# A nanobody against the strand face of an Anaeromyxobacter DUF5666 protein

The binder covers a surface of beta strands and adjoining loops on a DUF5666 domain-containing protein from an unclassified Anaeromyxobacter. Glycines and nonpolar side chains share this surface with histidines and a few charged residues. The binder is a nanobody of 122 residues, numbered sequentially rather than by an antibody scheme. All structures and binding effects here are computed, not measured.

Target sequence: MKRTRTLTLLATLLTAPAAAAHEQGGRAMGVVESVTAQQLVVKTADGHSVAFTVTPETRFFRGEKPARREDVQVGQRAVIRGTHVGERLRADTVKLGAEKAPR

Starting nanobody: QVQLVESGGGSVQAGGSLRLSCAASGSIFSLAYMGWYRQAPGKQRELVAAIVLGVFISYADFVKGRFTISRDNAKNTVYLQMNSLKPEDTAVYYCKAKKGYLPLGESSEPYWGQGTQVTVSS

Predicted starting complex, target first:
Amino acid sequence: MKRTRTLTLLATLLTAPAAAAHEQGGRAMGVVESVTAQQLVVKTADGHSVAFTVTPETRFFRGEKPARREDVQVGQRAVIRGTHVGERLRADTVKLGAEKAPR
Amino acid sequence: QVQLVESGGGSVQAGGSLRLSCAASGSIFSLAYMGWYRQAPGKQRELVAAIVLGVFISYADFVKGRFTISRDNAKNTVYLQMNSLKPEDTAVYYCKAKKGYLPLGESSEPYWGQGTQVTVSS
Repeated sequence: MKRTRTLTLLATLLTAPAAAAHEQGGRAMGVVESVTAQQLVVKTADGHSVAFTVTPETRFFRGEKPARREDVQVGQRAVIRGTHVGERLRADTVKLGAEKAPR
Repeated sequence: QVQLVESGGGSVQAGGSLRLSCAASGSIFSLAYMGWYRQAPGKQRELVAAIVLGVFISYADFVKGRFTISRDNAKNTVYLQMNSLKPEDTAVYYCKAKKGYLPLGESSEPYWGQGTQVTVSS
């Protein structure tokens, strides 16, 4: 007796759970309003001023090259990847634009 | 001036679900911060969940994955999906909003809704 093997393709639907995480990371884009050793404030296109905590682990880039916090200038465009930790937004990476936003 | 109107409260049995909504009106500006707080009788008002810039989300520890905050930016509306409700979740739930988010310093004054009652029975 020949046994016919039926290959059943089980399509596994990988559904992420509803966004119910304690902390969620994300990205924001804005123009640098201020920068200190502890804080980076950006103004978003919507006009929101948003503060991010800077830590020793915060990494800075300009284009593909590593940069330093001291390279950040008020008026530069920045993309910040961050995490909401307790009552604060922590900056994980800061990617600087090539030039200041036009006025 | 911003007005916040909560809705979706009510009574359910333990293990049930409710979805709260908070619609912001009276402002042409989007709101950087929106969140939910709750206050049970005899207790202080406490944070439940917050969403900043529509992308940065935080929950209180007691939520333990049971609640989900979300936001519809086009409607300037924030939602709280509440699942696996417990009698301990019984409270008045308040919507909070702020124009900016400057945790280390003073930002815009917060706006508060009038609250919606959630009652969870055994």

Each mutant is built on and compared with the reference, meaning the best design so far. Substitutions are always in the binder, and target residues are identified as such.

## The CDR loops around target His48, Ser49 and His84

Set against the starting design, Val52Ala+Pro103Gly is predicted to bind less well. Binder Val52 rests against target His84 and Leu89, while Pro103 only grazes the surface. The mutant cannot be placed reliably, so its contacts are unknown. A smaller side chain at 52 may lose packing, and glycine may loosen CDR3.

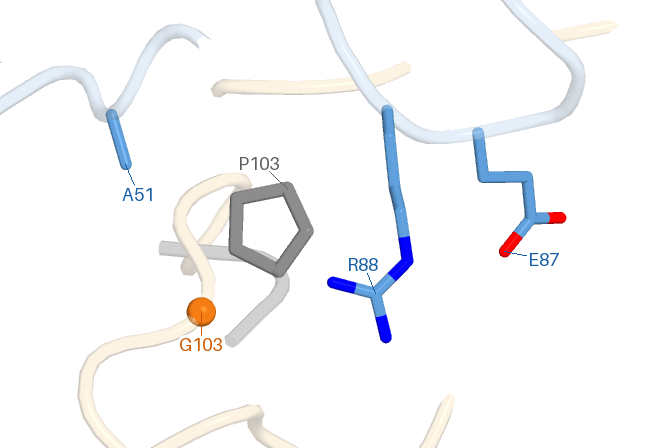
Pro103Gly, with the old side chain in gray, the new residue in orange and target Ala51, Glu87 and Arg88 in blue. Throughout, dashed lines are the polar contacts of just the one model drawn; the description keeps to bonds found in a majority of the models.

With Leu102Tyr+Pro103Glu, binding is expected to decrease. In the reference, Leu102 lies against target Ser49 and Pro103 brushes target Ala51, Glu87 and Arg88. No dependable complex emerges for the mutant. The bulk of tyrosine, the loss of proline's rigidity or a new acid near target Glu87 could each be responsible.

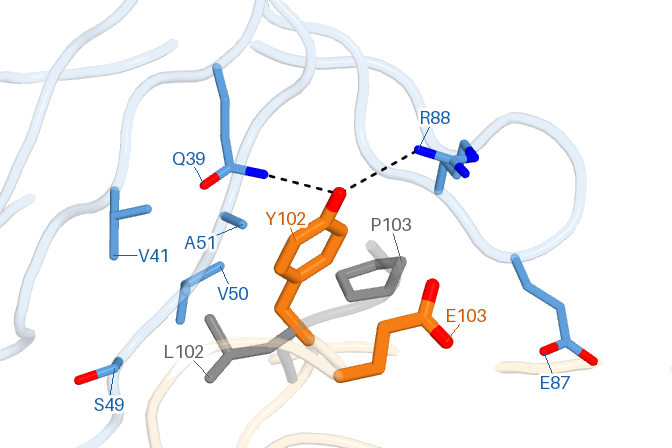
Leu102Tyr+Pro103Glu near target Ser49, Ala51, Glu87 and Arg88.

The Ala32Leu+Val52Leu mutant is a weaker predicted binder than the reference. Ala32 in CDR1 meets target His48, and Val52 in CDR2 meets target His84 and Leu89. Both positions stay nonpolar but grow, so crowding is a plausible cause, although the mutant's placement is too uncertain to show it.

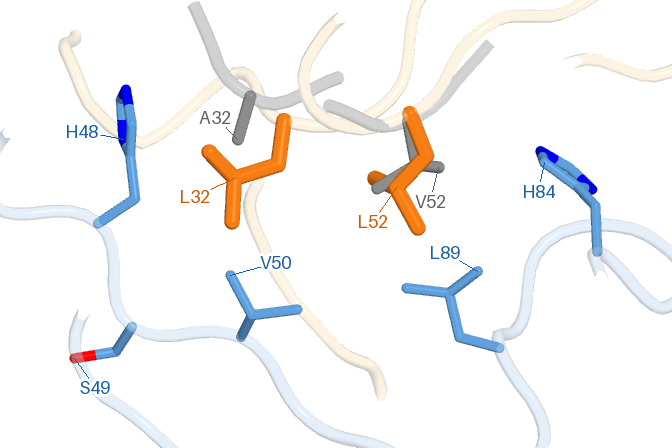
Ala32Leu+Val52Leu with target His48, Val50, His84 and Leu89.

Compared with the reference, Ile57Glu+Gly100Asp has far superior computed binding and becomes the new reference. Gly100 hardly reaches target Ser49, whereas Asp100 packs against it and hydrogen bonds to its backbone, which may steady CDR3. Position 57 gives up its backbone pairing with target Gln24, and the glutamate only skims target His84. That histidine gains a hydrogen bond with the backbone of binder Phe56 and loses one with binder Tyr101. Neither substitution is tested alone, so the gain belongs to the pair.

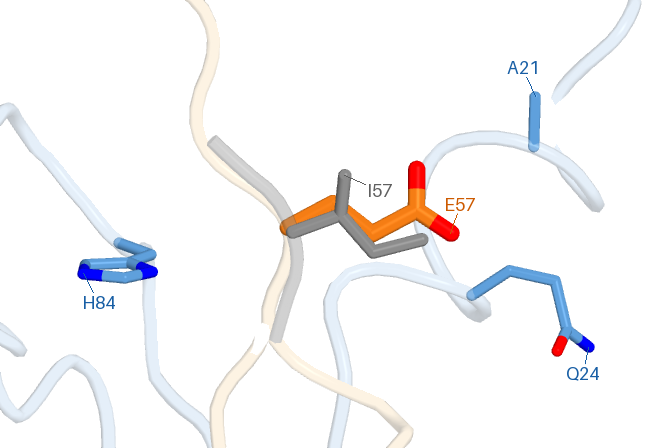
Ile57Glu beside target Ala21, Gln24 and His84.

## CDR2 and the strands around target Val50

Once Leu53Glu+Lys99Leu is introduced, binding is expected to fall sharply. Binder Leu53 sits on target Thr44, His48 and Val50, and the backbone of binder Lys99 hydrogen bonds to the same histidine. The mutant has no trustworthy bound structure. Pressing a carboxylate onto a partly nonpolar patch is probably costly, though removing the lysine may also matter.

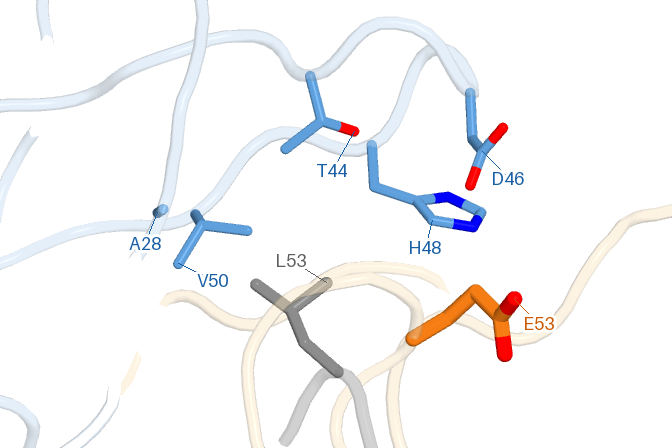
Leu53Glu among target Ala28, Thr44, Asp46, His48 and Val50.

The Tyr33Arg+Val52Thr+Ser58Thr mutant is modelled as a much weaker binder. In the reference, Tyr33 is at the fringe of target His84, Val52 contacts target Leu89, and Ser58 lies on target His84 while bonding to the backbone of target Gly86. The new contacts cannot be established. Threonine brings a hydroxyl to a nonpolar contact at 52 and an extra methyl to 58, and either could interfere, as could the new charge at 33.

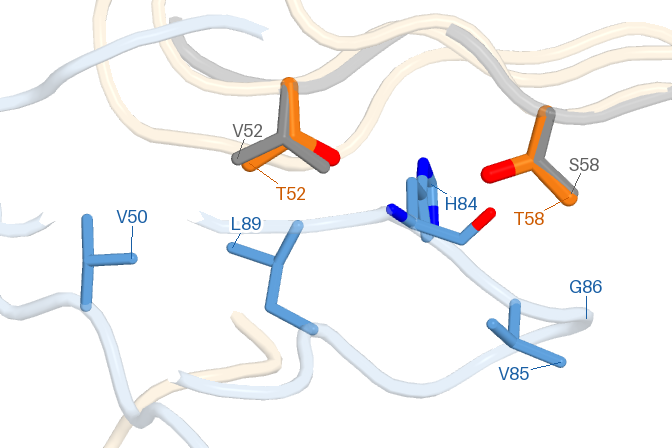
Val52Thr+Ser58Thr, with the mutant laid onto the earlier design's pose, near target His84, Gly86 and Leu89.

Against the reference, Ala32Val+Leu53Trp+Glu57Ile comes out ahead in predicted binding, and all three substitutions are carried forward. Trp53 keeps leucine's contacts with target Thr44 and Val50, leaves target His48, and spreads onto target Ala28, Met29, Gly30, Val42 and Phe52. A broad indole ring appears well suited to this largely nonpolar patch. Val32 retains target His48 and adds target Val50, while the restored Ile57 makes only light contact. Elsewhere, binder Ser30 bonds to target Asp46 again, as does binder Tyr101 to target His84. The tryptophan changes the interface most visibly, but its contribution is not isolated.

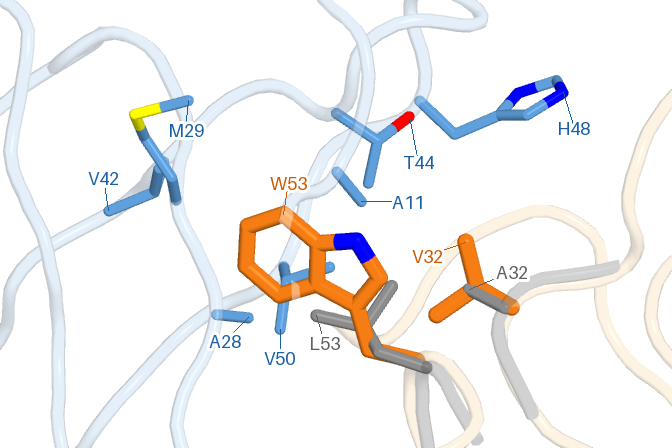
Ala32Val+Leu53Trp, with the old binder laid onto the new pose, among target Ala28, Met29, Val42, Thr44, His48 and Val50.

With Tyr59Arg+Tyr101Trp, binding is expected to drop below that of the new reference. Trp101 preserves the backbone pairing with target Ser49 and Ala51 and still meets target Leu89. It lacks tyrosine's packing on target Val50 and its hydrogen bonds to target His84 and the Glu87 backbone, which suggests that the phenol group is useful here. Binder position 59 is peripheral with either residue, although an effect of the arginine cannot be excluded.

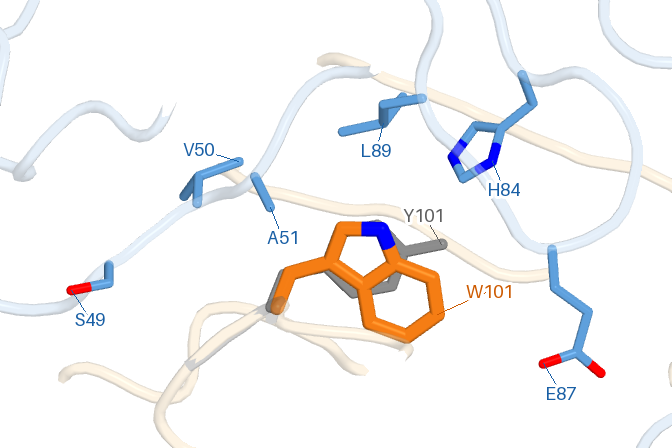
Tyr101Trp, with the old binder laid onto the new pose, beside target Ser49, Ala51, His84, Glu87 and Leu89.

The Trp53Asn+Ser58Leu mutant is a far weaker binder by prediction, and its position on the target is unresolved. Asparagine is probably too small and polar to cover the patch beneath Trp53. Leucine also puts considerably more bulk where the compact Ser58 meets target His84.

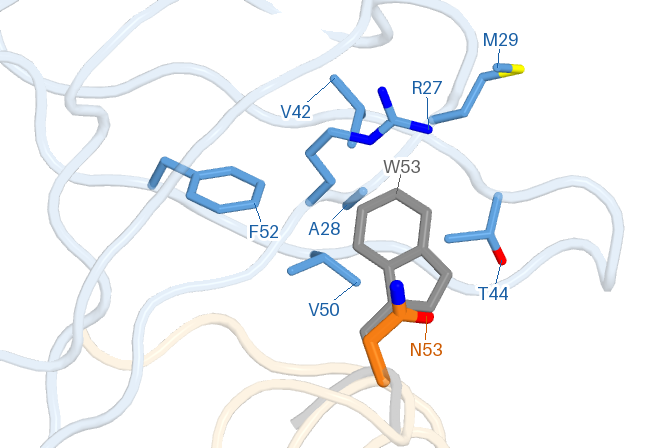
Trp53Asn over target Ala28, Met29, Val42, Thr44, Val50 and Phe52.

## The edges at target Asp46 and Gly86

When Phe29Leu+Ser30Asp is set against the reference, computed binding is about the same, and the reference stays. Phe29 has no stable contact, and Leu29 only brushes target Asp46 and His48. Asp30 hydrogen bonds to that histidine but replaces serine's bond to target Asp46 with a close approach of two negative charges. The favorable and unfavorable effects may roughly cancel.

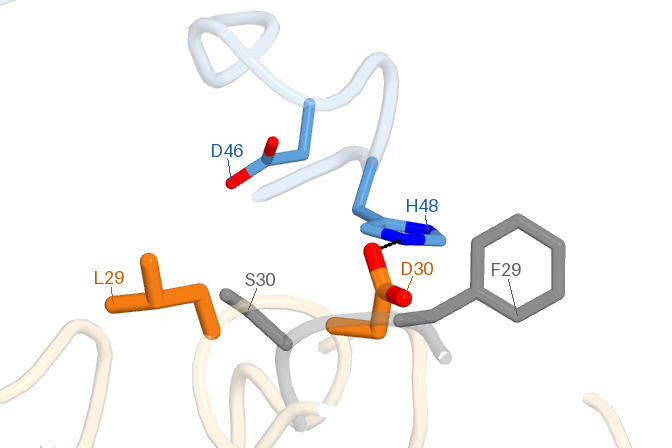
Phe29Leu+Ser30Asp facing target Asp46 and His48.

For Val55Ala+Ser58Arg, a large decrease in binding is expected. Ala55 withdraws from part of valine's faint contact with the target strand from Gly25 to Ala28. Arg58 extends across target His84, Gly86 and Glu87 and bonds to the glycine's backbone. Binder Tyr101 loses its hydrogen bond to target His84, but that also happens in the favorable Ile57Glu+Gly100Asp mutant. The contacts do not explain so large a loss.

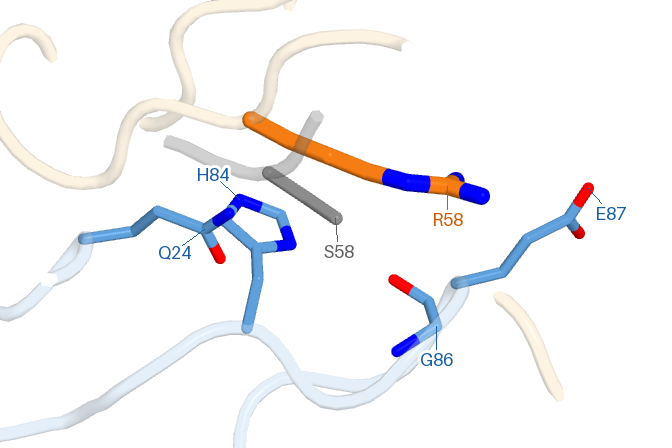
Ser58Arg with target Gln24, His84, Gly86 and Glu87.

The Ser30Ala+Tyr33Arg mutant is computed to be a much weaker binder and has no well-defined placement. Alanine lacks the hydroxyl that Ser30 offers target Asp46, while Tyr33 has no persistent contact to lose. Both mutants containing Arg33 fare very poorly, so the tyrosine may support the binder's own loops, but it never changes alone.

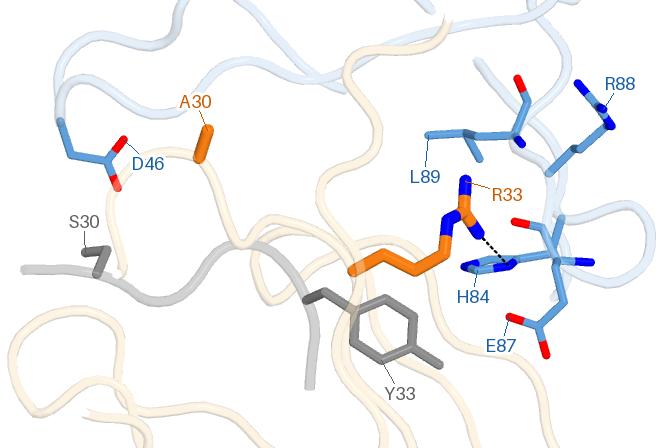
Ser30Ala+Tyr33Arg with target Asp46, His84, Glu87, Arg88 and Leu89.

Weighed against the reference, Phe29Thr+Ser30Met has superior predicted binding and replaces it. Unlike the phenylalanine, Thr29 engages the target, packing against its Asp46 and hydrogen bonding to its His48. Met30 gives up serine's contacts and instead bonds to target Asp46 through its backbone. The pair appears to redistribute CDR1's polar contacts so that a hydroxyl at 30 is unnecessary.

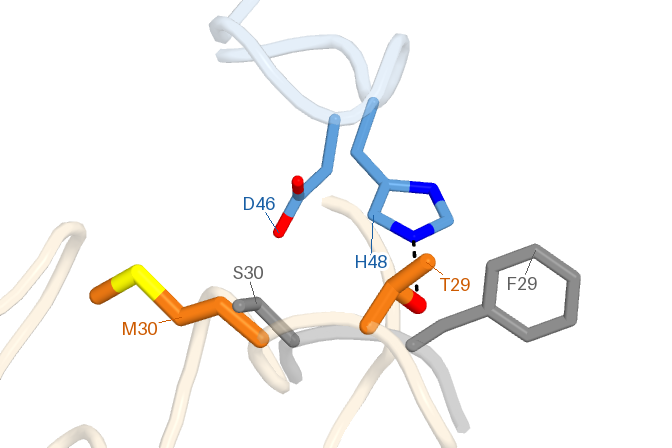
Phe29Thr+Ser30Met facing target Asp46 and His48.

## The patch around target Gly26 and Gly82

With Phe56Trp+Tyr59Phe+Tyr101Thr, binding is expected to decline steeply. Binder Phe56 lies across target Gly26, Arg27, Ala28, Phe52, Gly82 and Leu89, where the glycines probably let a flat ring approach the backbone. The mutant yields no reliable complex. Tryptophan may overfill this site, and Thr101 is probably too short to reach target His84 and Glu87. Tyr59 has little contact to lose.

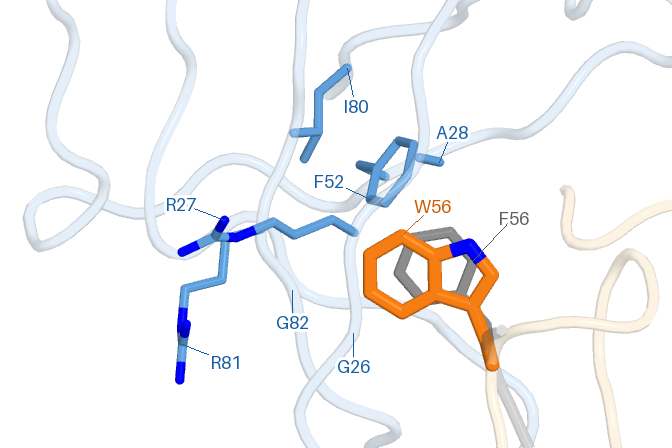
Phe56Trp over target Gly26, Arg27, Ala28, Phe52 and Gly82.

The Phe56Tyr+Ser58Tyr+Leu104Phe mutant is a far weaker predicted binder. Tyr56 keeps its backbone bond to target His84 but packs on that histidine instead of the glycine-lined patch, perhaps because the hydroxyl does not fit there. Tyr58 loses serine's hold on target His84 and Gly86 and merely grazes target Glu87, and binder Ile57 no longer packs against target Gln24. Phe104 finds new contacts with target Gln39 and Arg88, which apparently do not compensate.

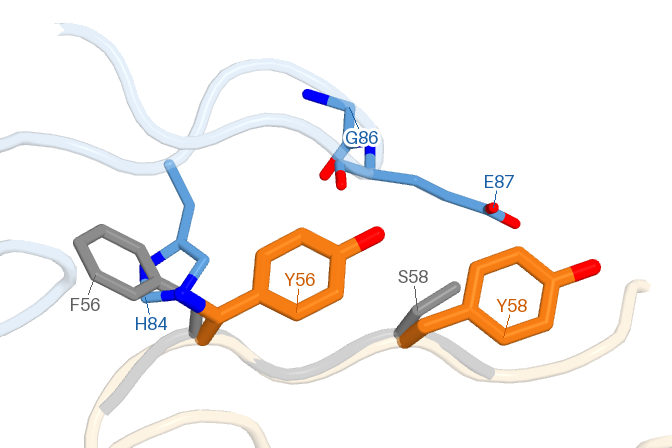
Phe56Tyr+Ser58Tyr, with the old binder laid onto the new pose, near target His84, Gly86 and Glu87.

Set beside the reference, Phe56Trp+Ile57Asn+Pro103Ser is far inferior in modelled binding. It alters the ring on the glycine-lined patch, the isoleucine against target Gln24 and a proline that skims target Ala51. Its bound arrangement is uncertain. Both mutants containing Trp56 show large losses, consistent with a size limit, although each carries other substitutions.

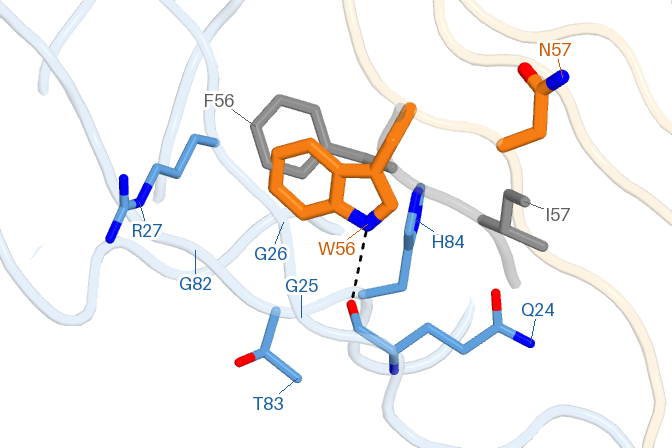
Phe56Trp+Ile57Asn with target Gln24, Gly26, Arg27, Gly82 and His84.

## The interface as a whole

The best design carries Phe29Thr+Ser30Met+Ala32Val+Leu53Trp+Gly100Asp, with position 57 back at its original isoleucine. It is predicted to bind far better than the starting nanobody, and its interface is modelled with confidence.

Final nanobody: QVQLVESGGGSVQAGGSLRLSCAASGSITMLVYMGWYRQAPGKQRELVAAIVWGVFISYADFVKGRFTISRDNAKNTVYLQMNSLKPEDTAVYYCKAKKDYLPLGESSEPYWGQGTQVTVSS

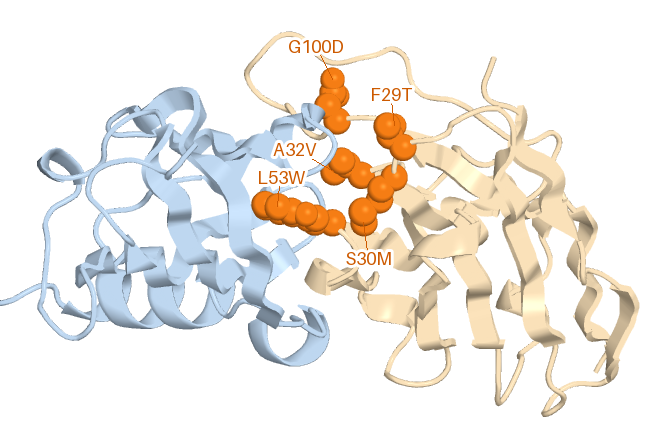
The final complex, with the target in pale blue, the binder in pale orange and the side chains that differ from the start as orange spheres.

The predictions favor a binder built around three aromatic residues. Trp53 covers the nonpolar patch around target Ala28, Val42 and Val50, and Phe56 lies over target Gly26 and Gly82. Tyr101 pairs its backbone with target Ser49 and Ala51 while its side chain bonds to target His84 and the Glu87 backbone. Around these, the favored binder residues are compact: valine at 32 and 52, serine at 58, and threonine at 29, which arrives with Met30 to engage target Asp46 and His48. Asp100 is worth keeping as part of a large predicted gain, although it is not among the final design's main contacts.

The predictions disfavor acidic or small polar residues at binder position 53, rings larger than phenylalanine at 56, added bulk at 58, arginine at 33, and the tested replacements of Val52, Tyr101 and Pro103. Every mutant combines substitutions, so each of these preferences is an inference from changes made together.